# Side-chain changes in a minibinder against a Mesorhizobium cupin domain-containing protein

The target was a cupin domain-containing protein from Mesorhizobium.

Target sequence: MKVAKDDVDVRLQLPGAVIRQRLGFGSVAGYDQISAEHFSLSKGVDTTPLFKGLDHDCCQCPHWGYVLEGEITTTNAQGRKETVRKDDLFYWPPGHNVRVEEDAAIIMFSPQHEHSHVIDHMVKKTQR

Starting binder sequence: GVLEFRRRLEQLAEQYRDDPFEFVEQVKRADKKFLRENKDPEARRQADEVIHEIKLAFMSELYQ

The predicted pose of the binder on its target:
């Protein structure tokens, strides 16, 4: 199956961030559901205030992804940083925050339930 | 310079405190102007850190 970016539902729109998630992007017997995701993120975006209240104030969902444009730095729970750039394949383990160094677009494949929990948390943070 | 760039972004944060989408657009415009006028890699690095600091402070207030 495939889905065009513009057909992937917007789960969250913030100043400087558009987060799209396609649920049910594949399942086989013995594996959980995977979501396919596209994030448009502007320079200076930082997940720290959005992840307050999650376990260790971090996203605990693992991500497998690819950088379409830009530059992004993750920080793990031990303070270790990793920077990914255009055309990098990446794996982000549980326990991370994200800071955007250059206007970026990424695709990710994530455990559906775990990442939906994090995204729901961010949605609640943006509601008044 | 970088000091004046910081002061401009601080002004934008105050001016657009009730319009965070417009704040982000105005920061983007100010950044493009700074990039055209300042080619020094160290000035670029410092300006990027200013953007991060100002956006983080702004969004932290917004998402309390």
């Amino acid at each position: 199956m495939k889905v065009a970016k513009d057909d992937v539902d917007v789960r969250l729109q913030l100043p400087g961030a558009v987060i799209r998630q396609r649920l049910g992007f594949g399942s086989v017997a013995g594996y959980d559901q995977i979501s396919a995701e596209h994030f448009s993120l502007s320079k200076g975006v930082d997940t720290t205030p959005l992840f307050k209240g999650l376990d260790h104030d971090c996203c605990q969902c693992p991500h497998w992804g690819y950088v379409l444009e830009g530059e992004i730095t993750t920080t793990n729970a031990q303070g270790r940083k990793e920077t990914v750039r255009k055309d990098d394949l990446f794996y982000w383990p549980p326990g991370h925050n994200v800071r955007v160094e250059e206007d970026a677009a990424i695709i990710m494949f994530s455990p559906q339930h775990e990442h939906s929990h994090v995204i729901d948390h961010m949605v609640k943070k943006t509601q008044r | 310079g970088v000091l004046e760039f910081r002061r401009r972004l601080e002004q934008l944060a105050e001016q657009y405190r009730d319009d965070p989408f417009e704040f982000v657009e105005q920061v983007k415009r100010a950044d493009k102007k700074f990039l055209r006028e300042n080619k020094d890699p160290e000035a670029r690095r410092q300006a990027d850190e200013v953007i991060h600091e100002i956006k983080l402070a702004f969004m932290s207030e917004l998402y309390q």

All structures and binding outcomes were predicted by computation, and none was measured experimentally.

## 1. M to F at position 59

The first design changed M to F at position 59, in the binder's third helix. The starting binder could not be placed reliably on the target, so M59 had no assignable contacts. With this change, binding was predicted to be better. F59 rested against target P15, and the favorable pairing of an aromatic ring with proline may have helped anchor the helix. This became the working design, the basis for further changes and comparisons.

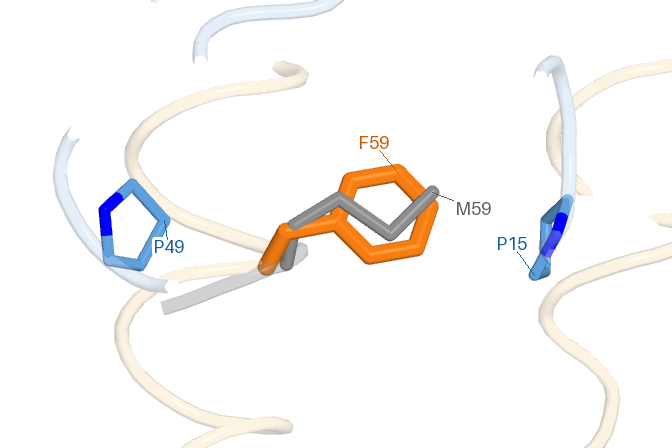
M to F at binder position 59 near target P15 and P49, with the old side chain gray, the new one orange and target residues blue. Throughout, dashed lines are the polar contacts of just the one model drawn; the discussion ignores those that don't recur across predictions.

## 2. F to V at position 21 and R to W at position 44

Binder F21, in the second helix, lay against target L14 and P15, while binder R44 sat near the similarly charged target K43. The variant carrying V21 and W44 appeared in the model to bind far less strongly than the working design and was set aside. It had no dependable placement. Valine may have been too small to replace the ring, but its effect could not be separated from that of tryptophan.

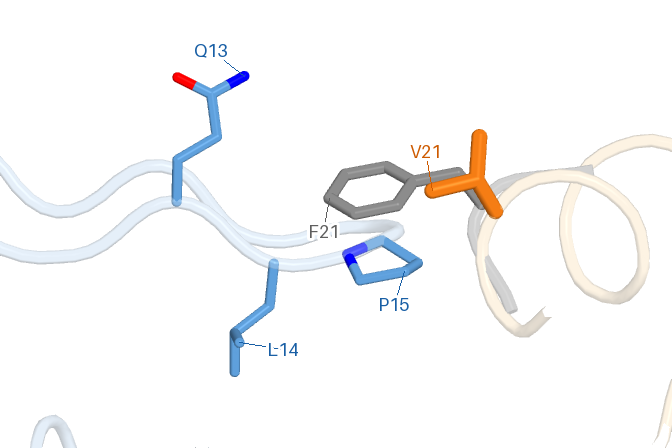
F to V at binder position 21, with target Q13, L14 and P15.

## 3. L to N at position 56

Asparagine replaced binder L56, which packed against target D46 and P49. Were this change adopted, the target was expected to be held more weakly, so leucine stayed. The binder's position became uncertain, suggesting that a polar amide could not supply the nonpolar packing this patch needed.

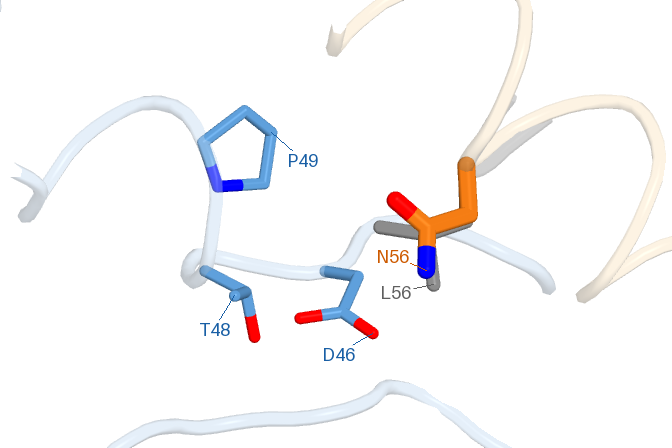
L to N at binder position 56, with target D46, T48 and P49.

## 4. I to L at position 51

Binder I51, in the third helix, leaned on target K43. If leucine was substituted, predicted binding was comparable. L51 touched the same lysine, as seemed reasonable for a side chain of equal size and similar hydrophobicity. The working design was left as it was.

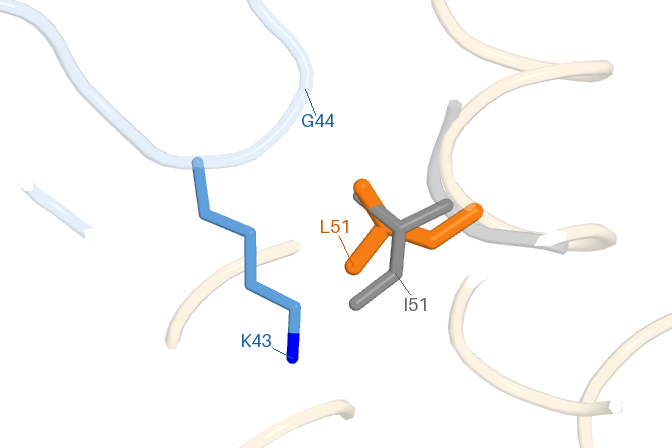
I to L at binder position 51, with target K43 and G44.

## 5. D to Q at position 31 and D to Y at position 48

Binder D31 and D48 formed salt bridges to target K43 from the second and third helices. D48 also packed against that lysine and lay near the acidic target E102. With Q31 and Y48 in their place, modelled binding seemed far weaker, and both changes were discarded. No reliable complex emerged, plausibly because the lysine had lost both charge partners, although the bulk of tyrosine could also have interfered.

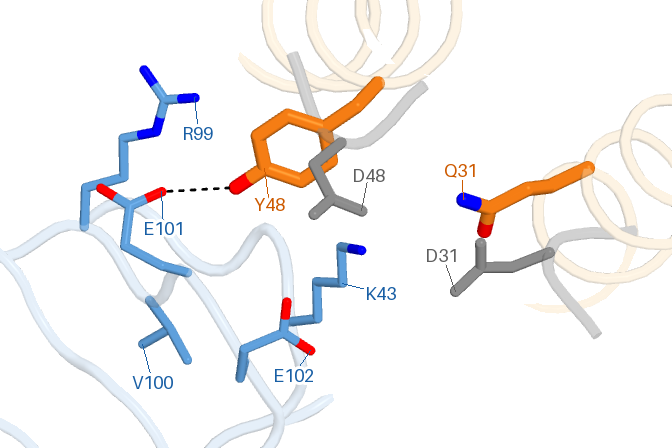
D to Q at binder position 31 and D to Y at position 48, with target K43 and R99 to E102.

## 6. K to M at position 55 and Q to R at position 64

Binder K55 hydrogen-bonded to the backbone of target K43 and lay on target G44, while the binder's terminal Q64 only grazed target R128. With M55 and R64 adopted, the target was predicted to be held more tightly, and both entered the working design.

M55 covered target G44 and V45, and R64 made a backbone hydrogen bond to target R128 despite their like charges. Binder H52 traded hydrogen bonds with target D46 and R99 for one with E101 and settled against G44, while binder D48 stopped packing on target K43. Methionine may have avoided the cost of partly burying a charge, but neither change was tested alone.

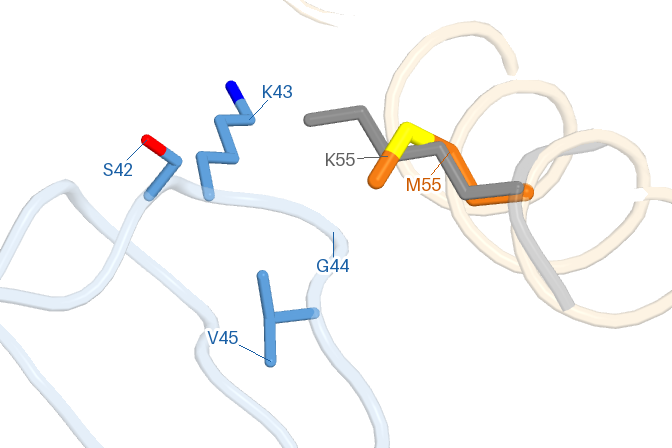
K to M at binder position 55, with target S42, K43, G44 and V45.

## 7. F to W at position 21 and L to N at position 56

Binder F21 now spanned target Q13, L14 and P15, and binder L56 met target D46 and P49. If they became tryptophan and asparagine, respectively, binding was expected to be poorer, and the pair was dropped. W21 kept the same partners, whereas N56 scarcely reached those of leucine. Together with design 3, this pointed to position 56 as the likelier cause and left the effect of tryptophan unresolved.

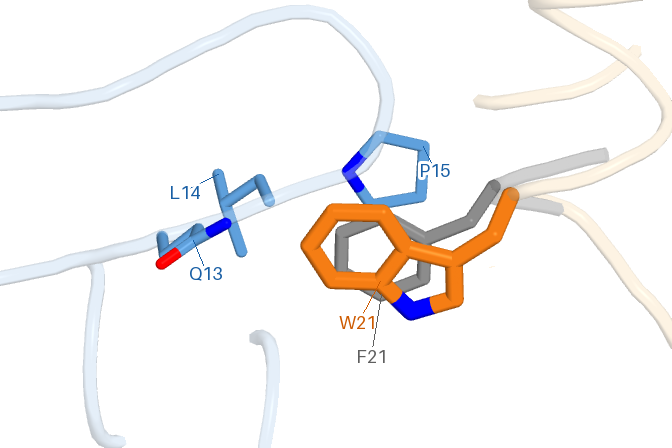
F to W at binder position 21, with target Q13, L14 and P15.

## 8. I to L at position 51

Leucine again replaced binder I51, which by now only brushed target K43 and G44. This variant appeared in the prediction to bind more strongly than the working design, and took its place. L51 packed against target K43, as did binder D31, while binder H52 lost its packing on target G44. The contrast with design 4 suggested that leucine's shape became useful once the changes of design 6 had adjusted the interface.

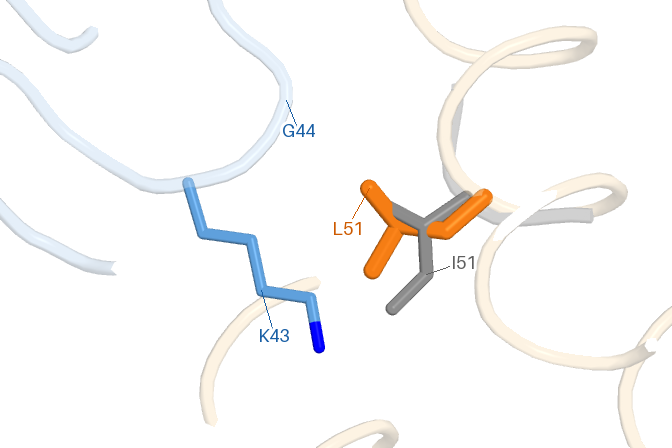
I to L at binder position 51, beside target K43 and G44.

## 9. P to Y at position 20

Binder P20, at the start of the second helix, rested on target P15. Were tyrosine adopted here, the target was predicted to be held more weakly, so proline remained. Y20 still touched target P15, and the contacts did not explain the loss. Proline often suits the first turn of a helix, which may have mattered.

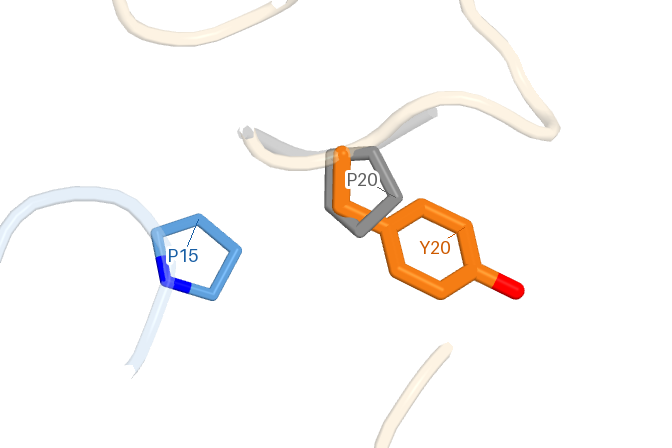
P to Y at binder position 20, with target P15.

## 10. M to F at position 55 and S to E at position 60

Binder M55 lay on target G44, and binder S60 made only glancing contact with target P49. If F55 and E60 were introduced together, computed binding was poorer, and neither was kept. F55 stayed on target G44 and E60 packed against target P49, so lost contacts offered no explanation, and this design alone could not show which change was responsible.

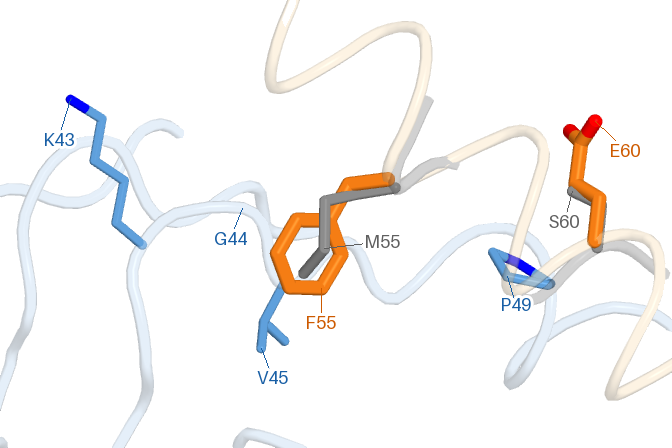
M to F at binder position 55 and S to E at position 60, with target K43, G44, V45 and P49.

## 11. D to T at position 31 and E to A at position 49

Binder D31 packed against target K43 and paired with its charge, while binder E49 formed a salt bridge to target R99. The variant with T31 and A49 seemed, in the model, to bind far less strongly and was rejected. T31 still touched the lysine but could not offset its charge, and A49 had no persistent partner. Losing these salt bridges probably caused the decline, though their separate shares were unknown.

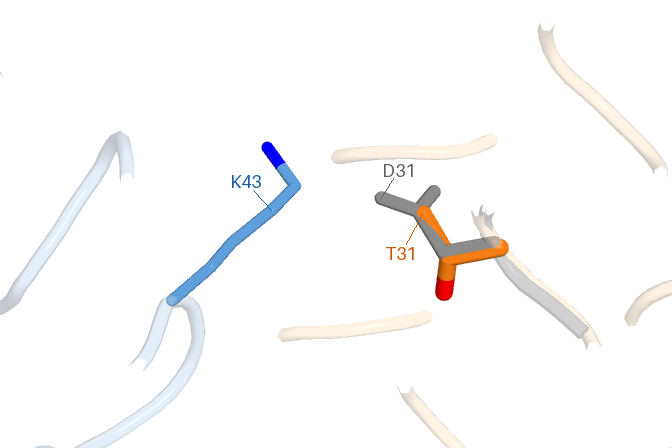
D to T at binder position 31, with target K43.

## 12. M to F at position 55

Here phenylalanine alone replaced binder M55, which lay over target G44. Were it adopted, the target was expected to be held more weakly, so methionine was retained. F55 still contacted the glycine, but a rigid ring may have fitted this stretch of backbone less well than a flexible chain. This change could therefore have accounted for the decline in design 10 without any harm from E60.

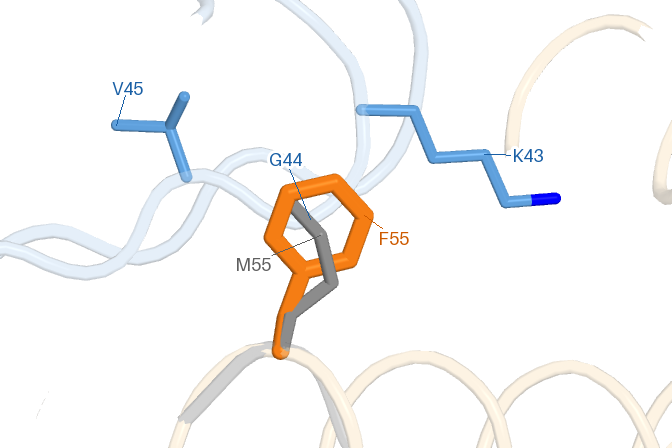
M to F at binder position 55, with target K43, G44 and V45.

## 13. F to I at position 21 and L to S at position 51

Binder F21 covered target Q13, L14 and P15, and binder L51 flanked target K43. If they were changed to isoleucine and serine, predicted binding was far poorer, and the working design stood.

I21 reached only target P15, and S51 made no lasting contact. Binder D31 lost its packing on target K43, and binder H52 switched its hydrogen bonding from target E101 back to D46 and R99. Both smaller side chains gave up nonpolar contact, so either could have contributed.

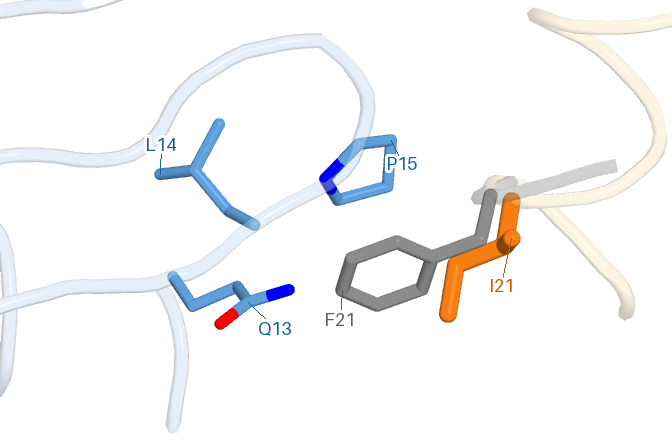
F to I at binder position 21, with target Q13, L14 and P15.

## 14. R to K at position 8

Lysine replaced binder R8, a first-helix residue with no consistent contact with the target. The modelled variant seemed to bind about as strongly as the working design and was not carried forward. K8 likewise found no partner, and preserving the charge away from the interface presumably disturbed little.

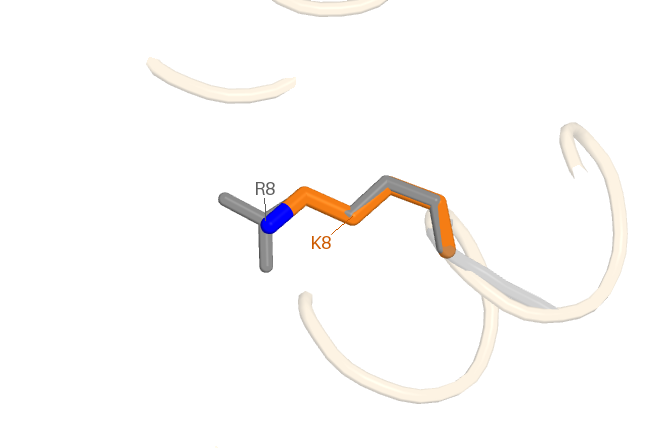
R to K at binder position 8, with no target residue near enough to be drawn.

## 15. D to S at position 48 and F to Y at position 59

Binder D48 formed a salt bridge with target K43 near target E102, and binder F59 rested on target P15. Were S48 and Y59 adopted, the target was predicted to be held far more weakly, so neither was taken up.

S48 hardly reached the lysine. Y59 hydrogen-bonded to the backbone of target P15 and packed on target V45, while binder L62 gained contact with target P15 and binder Y63 lost its packing on target P49. The missing salt bridge, a shift caused by the tyrosine hydroxyl, or both may have outweighed the new contacts.

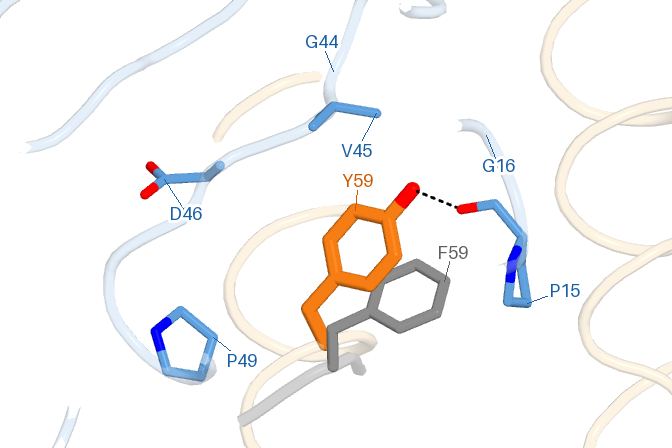
F to Y at binder position 59, with target P15, G16, G44, V45, D46 and P49.

## 16. K to Y at position 28

Binder K28, in the second helix, donated a hydrogen bond to target S42. If it became tyrosine, binding was expected to be far poorer, and lysine was kept. The variant could not be positioned with confidence. A bulky ring probably could not reproduce the reach of lysine's flexible, charged side chain toward this target loop.

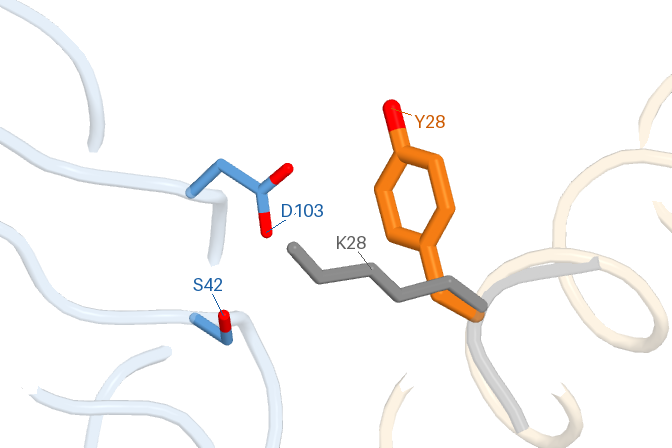
K to Y at binder position 28, with the variant laid onto the working design's pose beside target S42 and D103.

## The preferred design and what the target favored

Design 8 was the best overall. It carried I to L at position 51, K to M at position 55, M to F at position 59 and Q to R at position 64. It had a confidently modelled interface and was predicted to bind far better than the starting binder.

Final binder sequence: GVLEFRRRLEQLAEQYRDDPFEFVEQVKRADKKFLRENKDPEARRQADEVLHEIMLAFFSELYR

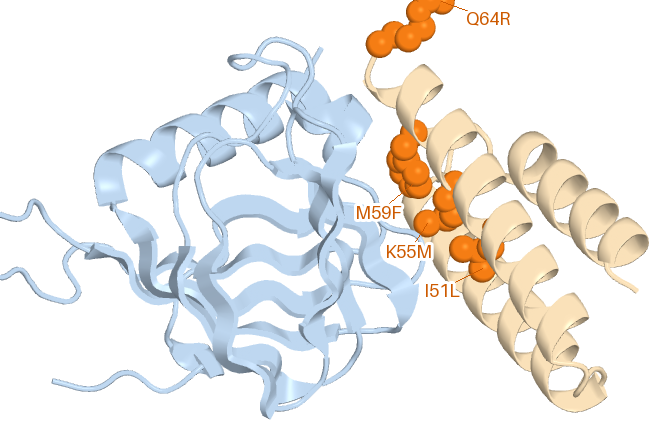
The whole final complex, with the target pale blue, the binder pale orange and the side chains that differ from the start as orange spheres.

The predictions favored nonpolar packing around target P15, supplied by binder P20, F21, V24 and F59, with the clearest evidence for phenylalanine at position 59. Around target K43 they favored the acidic binder residues D31 and D48 alongside L51, with flexible, uncharged M55 over target G44 and lysine at binder position 28 reaching target S42. Binder L56 supplied nonpolar contact at target D46 and P49. Binder E49 paired with target R99, although the acidic residues were changed only in combinations. Binder H52 met target R99 and E101, and binder Y63 lay on target P49, L50 and T126, but like V24 these were never varied.

Among single changes to the binder, the predictions disfavored tyrosine at position 20 or 28, phenylalanine at 55 and asparagine at 56. They strongly disfavored combinations that shrank F21 or removed salt bridges to target K43 and R99. Overall, they favored preserving those charge pairs and matching nonpolar side chains to the shape of each patch, rather than simply adding bulk.